# Minibinder variants against the DnaA ATPase domain-containing protein

The target is the chromosomal replication initiator protein DnaA ATPase domain-containing protein from a Gammaproteobacteria bacterium.

Target sequence: MEQLLLPVSVSEHMVFDSFYPGSNLEIYQSLQDHIEKLLWIAGTRGSGKTHLLQAAFHQCIRLANKSLYIPMREFEQLSPEVLDDLDQLDLICIDDIEFILGCQAWEIKLLDLYERLQTTNTRLLITSHETPKVLNFFLPDLASRFSMSVVHQLKVLSEKKSFQPFSCTQISEGSICLSSLLIIYSKGLNVMSVH

Starting binder, the initial template: SERLRQRNFLKRLLAVVKKIFELSKGDPKKALELAEILAKKAGISLKTVQLFFVNSQAVMKQQGLTIDEFFEQSNEFADNM

A model of the two together, with the target as the first chain:
Amino acid sequence: MEQLLLPVSVSEHMVFDSFYPGSNLEIYQSLQDHIEKLLWIAGTRGSGKTHLLQAAFHQCIRLANKSLYIPMREFEQLSPEVLDDLDQLDLICIDDIEFILGCQAWEIKLLDLYERLQTTNTRLLITSHETPKVLNFFLPDLASRFSMSVVHQLKVLSEKKSFQPFSCTQISEGSICLSSLLIIYSKGLNVMSVH
Amino acid sequence: SERLRQRNFLKRLLAVVKKIFELSKGDPKKALELAEILAKKAGISLKTVQLFFVNSQAVMKQQGLTIDEFFEQSNEFADNM
Repeated sequence: MEQLLLPVSVSEHMVFDSFYPGSNLEIYQSLQDHIEKLLWIAGTRGSGKTHLLQAAFHQCIRLANKSLYIPMREFEQLSPEVLDDLDQLDLICIDDIEFILGCQAWEIKLLDLYERLQTTNTRLLITSHETPKVLNFFLPDLASRFSMSVVHQLKVLSEKKSFQPFSCTQISEGSICLSSLLIIYSKGLNVMSVH
Repeated sequence: SERLRQRNFLKRLLAVVKKIFELSKGDPKKALELAEILAKKAGISLKTVQLFFVNSQAVMKQQGLTIDEFFEQSNEFADNM
């Protein structure tokens, strides 16, 4: 699991790129260039998709940008309304989206989120164990929308062969930093829902 | 000042979420119910409480922190804001 996360500063950008060969380099480049508003990262358990998503989240906070991380494995402790009014953030990270697919209430909120983000600069990063095409959605419209996204398949890297070129320091910084989390929540997440 | 408002808000959020961890005892349905009650009582949006709760779980799991350790460190951070 440990792995593929980037600390990000402008000065470190090029060093990290030189250490991520293959499809994982493409994912890193997509995260860094901010061209695509919706990225779907598919990967099996142990591929590092959660680690990569959390690194992107942490980097956004370090740059003083507004972001949220939503672990859908914990859906039982969340109401679908957590997805309301997120279109004024800079980054939304939805981890393990398959946990809420097939549930109408959650999918209605996801579709609404998707539609609202089309007119903003907010970026949406999604992880899943499969691509949208393979997953079972309750709403065909949602399946269609996510199938049109840029989809990256995260490769599980050989410990011996691929791990050595990657920066171990940058990989270890992919976990959620407590101080960064506390800073973003001290500012209140609901600022965009208040008129 | 803005820092004082942010510190006071964070301290309130920490208190609410700590109480949810202590009372729910790992039961997701209980955590959901408590979040609805305690967020309203504290004047904090339910969205903020729920999202901070699950992010706190992620941090505790990743860093091997007990509930007490997580909130001790978090309150120390808030006190130094």

All structures and changes in binding described here come from prediction, not experiment.

## The face of helix 3 and neighboring helix 4

L51Q is predicted to weaken binding severely. In the template, L51 projects from helix 3 into a hydrophobic patch formed by target L68, I70, V82, Y185 and L189. Glutamine is similar in size, but its amide needs hydrogen-bond partners that this patch probably cannot supply. That remains an inference, because the mutant cannot be placed reliably on the target. The template keeps its leucine.

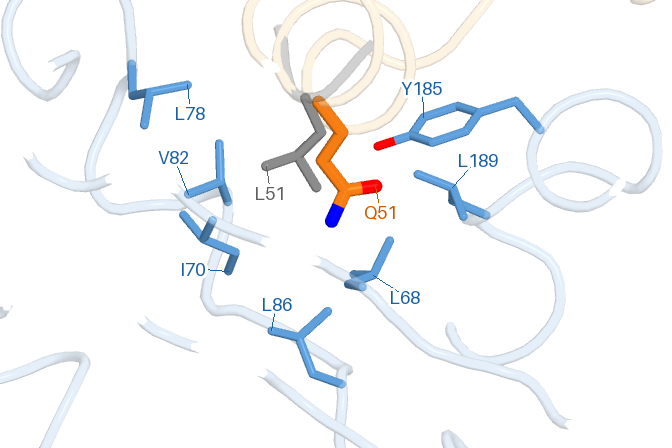
L51Q is laid onto the template's pose, with the old side chain in gray, the new one in orange and target residues, including L68, I70, V82 and Y185, in blue. Throughout, dashed lines are the polar contacts of just the one model drawn; the text follows the consensus of the predictions, so the two can differ.

The double mutant F52D/Q62H underperforms in silico and is set aside. Binder F52 rests against target L181, L182 and Y185, while Q62, farther along helix 3, hydrogen-bonds to target Q54 and the backbone of I176. Neither replacement holds a lasting contact. The binder shifts, gaining a hydrogen bond from its Q57 to target E74 but losing helix 1 contacts with target S186 and G188. A carboxylate is an unlikely partner for leucines, although the two substitutions' effects cannot be separated here.

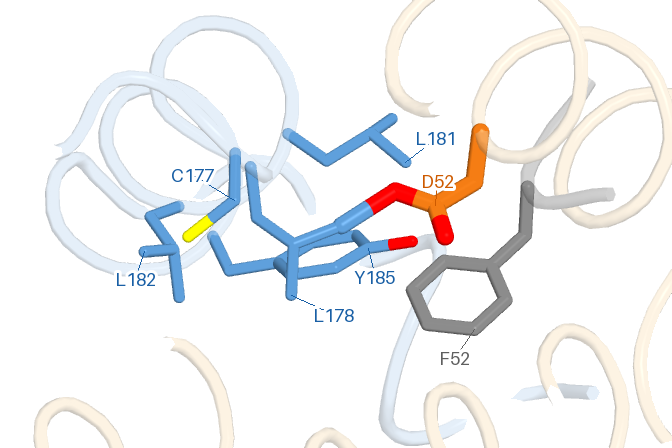
F52D is shown with target L178, L181, L182 and Y185.

F53D/F77N is predicted to be highly damaging, so the template stands. Binder F53 lies against target Q77, and binder F77, on helix 4, covers target S179, L182 and I183. Exchanging both rings for short polar groups presumably removes useful packing, but no dependable binding mode emerges, and either change could be responsible.

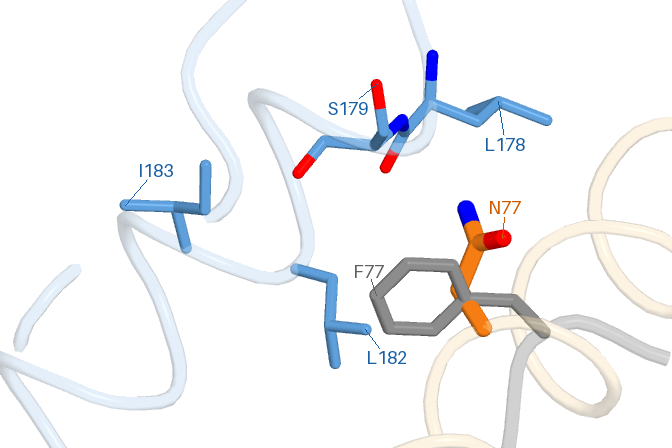
F77N is drawn beside target S179, L182 and I183.

V59W is predicted to be tolerated, without any gain. The valine on helix 3 touches target I176 and L178; tryptophan keeps L178 and reaches target H58 and C177 instead of I176. Meanwhile, binder T48, F52 and Q62 lose their packing against target Y185, L181 and S175, respectively. The gains and losses may simply cancel, and valine stays.

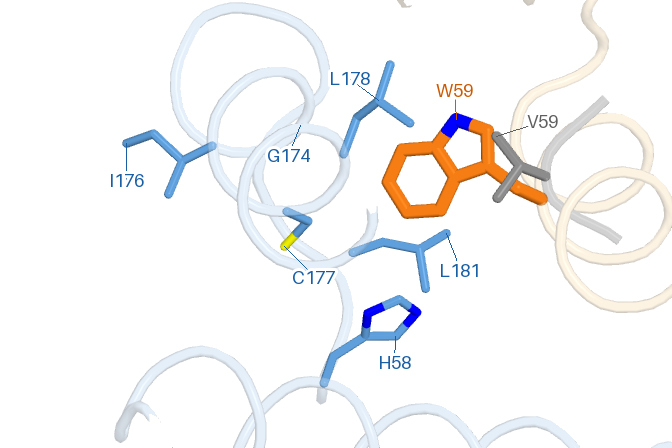
V59W appears with target H58, I176, C177 and L178.

With F70S, the binder is predicted to bind far more weakly. The template's F70, on helix 4, packs against target L178, and the serine mutant has no trustworthy placement. Such a modest contact hardly explains so large an effect. The ring may also support the binder's own helical packing, and it is retained.

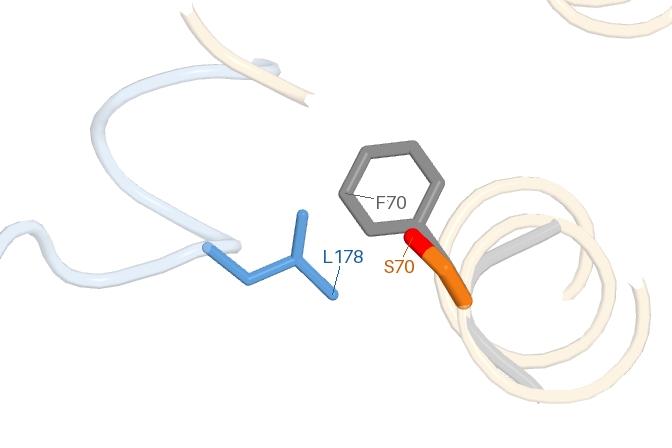
F70S is superimposed on the template's pose next to target L178.

Q62T leaves predicted binding essentially unchanged and is not adopted. The shorter threonine only grazes target Q54 and S175, giving up glutamine's hydrogen bonds to Q54 and the I176 backbone. Those bonds apparently contribute little net stability, perhaps because water can satisfy the same groups.

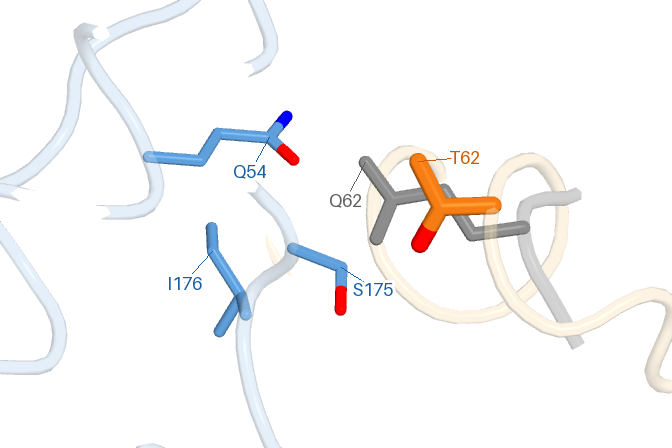
Q62T is shown alongside target Q54, S175 and I176.

## The flanking helices

F9L is predicted to strengthen binding. On helix 1, phenylalanine lies against target S186 and G188, whereas leucine meets target M192. Methionine may offer a better nonpolar partner than a serine and a glycine do, though relief from the bulky ring could also matter. This mutant becomes the template.

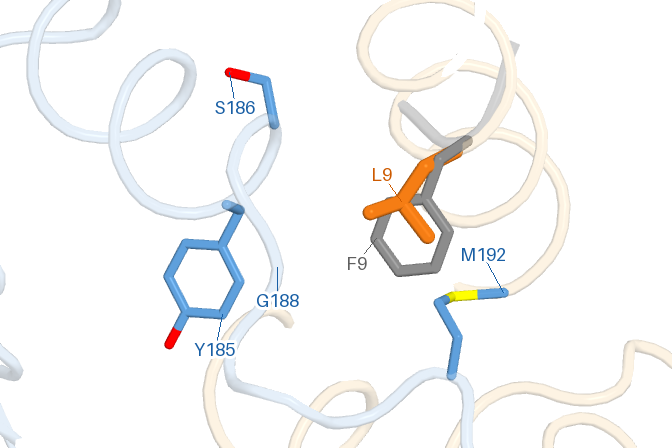
F9L is pictured with target Y185, S186, G188 and M192.

F70Y/S74Y is predicted to destabilize the complex greatly and is dropped. On helix 4, Y70 loses the hold that phenylalanine has on target L178, while Y74 touches target L182, as serine already does. The binder moves: its K61 gains a salt bridge to target E74, but its Q6 and L10 leave target S186, and its L13 leaves target Y185. The added bulk may lever helix 1 away, though neither tyrosine can be blamed individually.

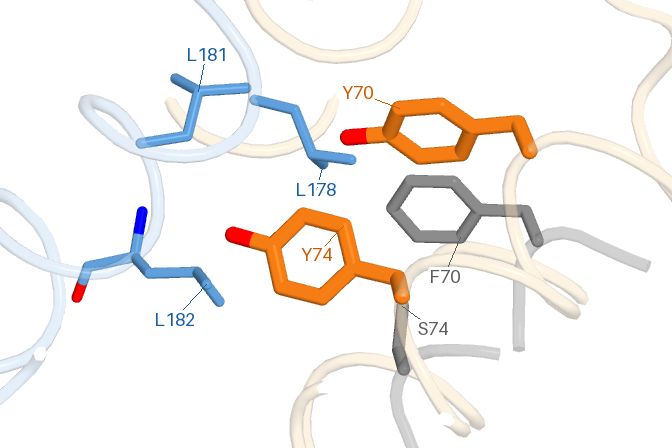
F70Y/S74Y is displayed with target L178, L181 and L182.

A31L performs about as well as the template in silico. Alanine on helix 2 scarcely reaches target Q77, and leucine closes the gap. However, binder P28 and F53 lose contact with that same glutamine, and binder Q50 comes off target V82. This looks like a redistribution of packing, and the template keeps alanine.

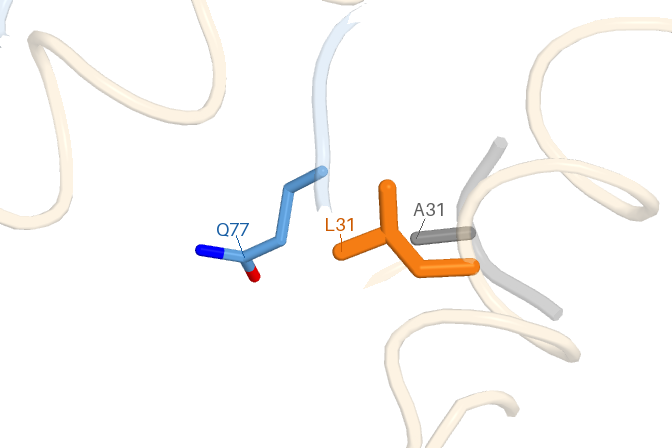
A31L is shown beside target Q77.

## Helix 3 and the loop leading into it

Q57K is predicted to bind more tightly than the template. Glutamine at this helix 3 position hydrogen-bonds to target Q77; lysine instead lies along target E74 and forms a salt bridge with it. A long side chain with a positive tip suits this acidic target loop, and the combination of packing and charge pairing probably outweighs the lost neutral bond. K57 is carried forward with L9.

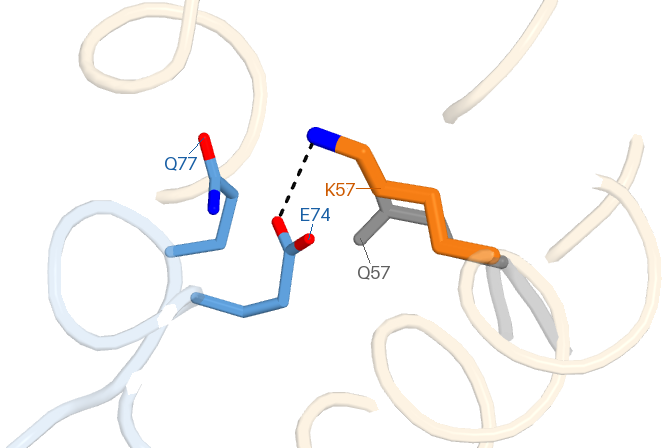
Q57K is drawn with target E74 and Q77.

Together, S45P/A58V are predicted to be advantageous, and both enter the template. Neither original residue makes a persistent contact with the target. Proline, in the loop before helix 3, now meets target M192, and valine, on the helix itself, sits against target Y69 and P71. Each adds compact nonpolar surface where the target can receive it, and proline might also stiffen the loop. How the benefit divides between them is unknown.

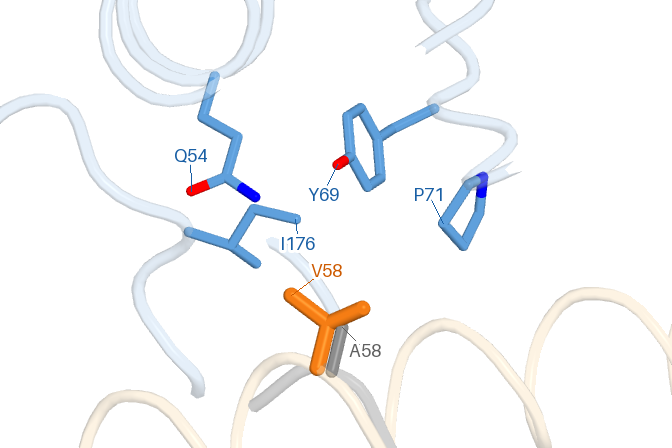
A58V is seen with target Q54, Y69, P71 and I176.

P45F makes no appreciable difference to predicted binding. Phenylalanine contacts target M192 just as proline does, which suggests that different nonpolar shapes can serve here and that proline's rigidity is not essential. P45 remains.

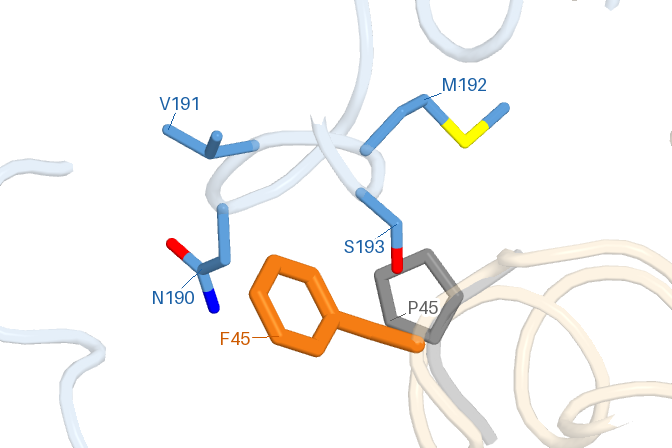
P45F is shown near target N190, V191, M192 and S193.

Next door in the loop, I44V is predicted to be neutral. Neither isoleucine nor valine engages the target consistently, so trimming one carbon has little interface to disturb. The template retains I44.

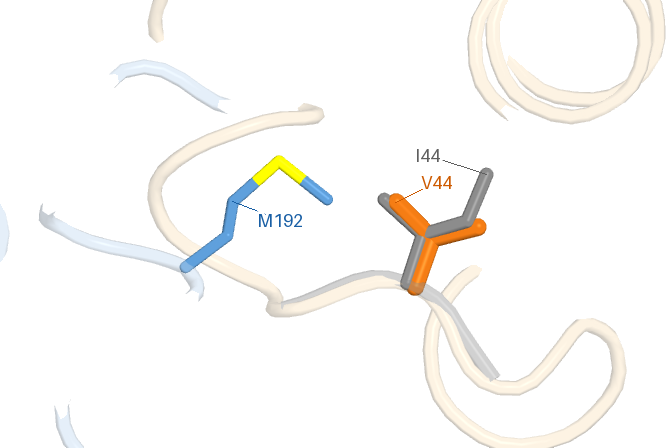
I44V is pictured with target M192.

## Side chains on helices 1, 2 and 4

A31V/F77I matches the template in silico and is not taken forward. Binder V31 reaches target Q77, as leucine does at that position. Binder I77 keeps the contacts with target S179 and L182 but trades I183 for L178, while binder M81 moves from target S186 onto I183. In this combination, at least, an aliphatic side chain seems able to stand in for the ring.

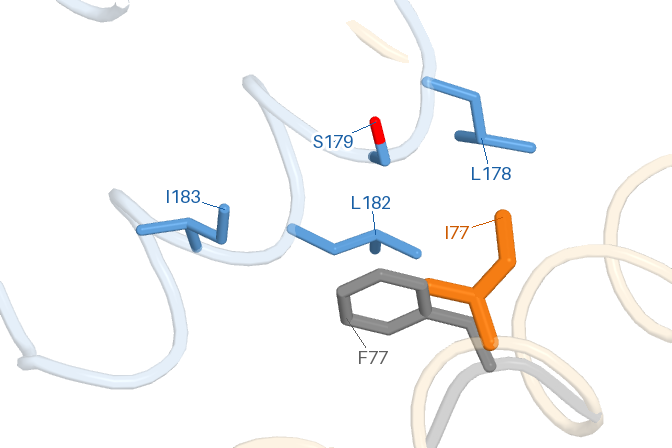
F77I appears with target L178, S179, L182 and I183.

L9I is predicted to be tolerated but brings no advantage, so leucine stays. In the current template, L9 no longer packs against target M192 and only skims target Y185 through G188; isoleucine just brushes Y185. With so little contact, branching seems unimportant, and the earlier benefit of F9L may owe something to removing the ring.

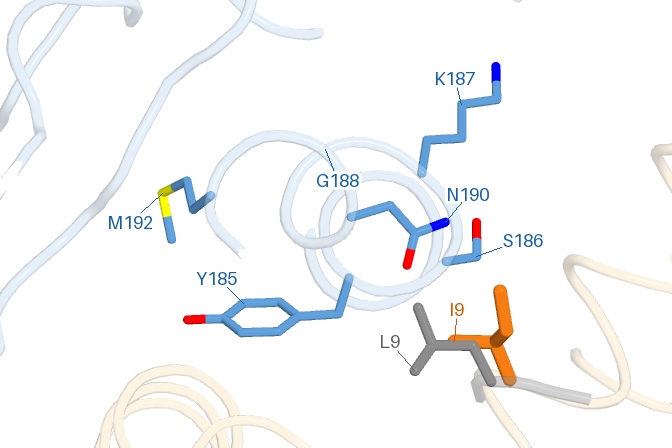
L9I is shown with target Y185, S186, K187, G188 and M192.

## The whole interface

The best design in the series carries F9L/S45P/Q57K/A58V and is predicted to bind much more tightly than the starting binder, with a confidently modelled interface.

Final sequence: SERLRQRNLLKRLLAVVKKIFELSKGDPKKALELAEILAKKAGIPLKTVQLFFVNSKVVMKQQGLTIDEFFEQSNEFADNM

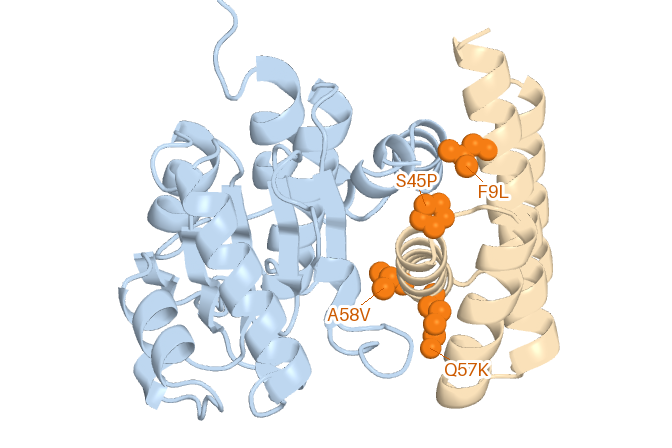
The final complex has the target in pale blue and the binder in pale orange, with the F9L/S45P/Q57K/A58V side chains as orange spheres.

For this target, the predictions favor a hydrophobic face built around binder helix 3. The clearest requirements are leucine at binder position 51, against target L68, I70, V82 and Y185, and phenylalanine at position 70 on helix 4, against target L178. Large nonpolar side chains at binder positions 52, 53 and 77 also look worth keeping, although that evidence comes from double mutants.

Around this core, the models prefer a lysine at binder position 57 to pair with target E74, and leucine or isoleucine at binder position 9. They also favor valine at binder position 58, over target Y69 and P71, combined with proline or phenylalanine at binder position 45, beside target M192.

Extra bulk at binder positions 31 and 59 brings no predicted gain, and the hydrogen bonds of binder Q62 appear dispensable. The changes to avoid, by these predictions, are polar or acidic replacements in the hydrophobic face and paired tyrosines at binder positions 70 and 74.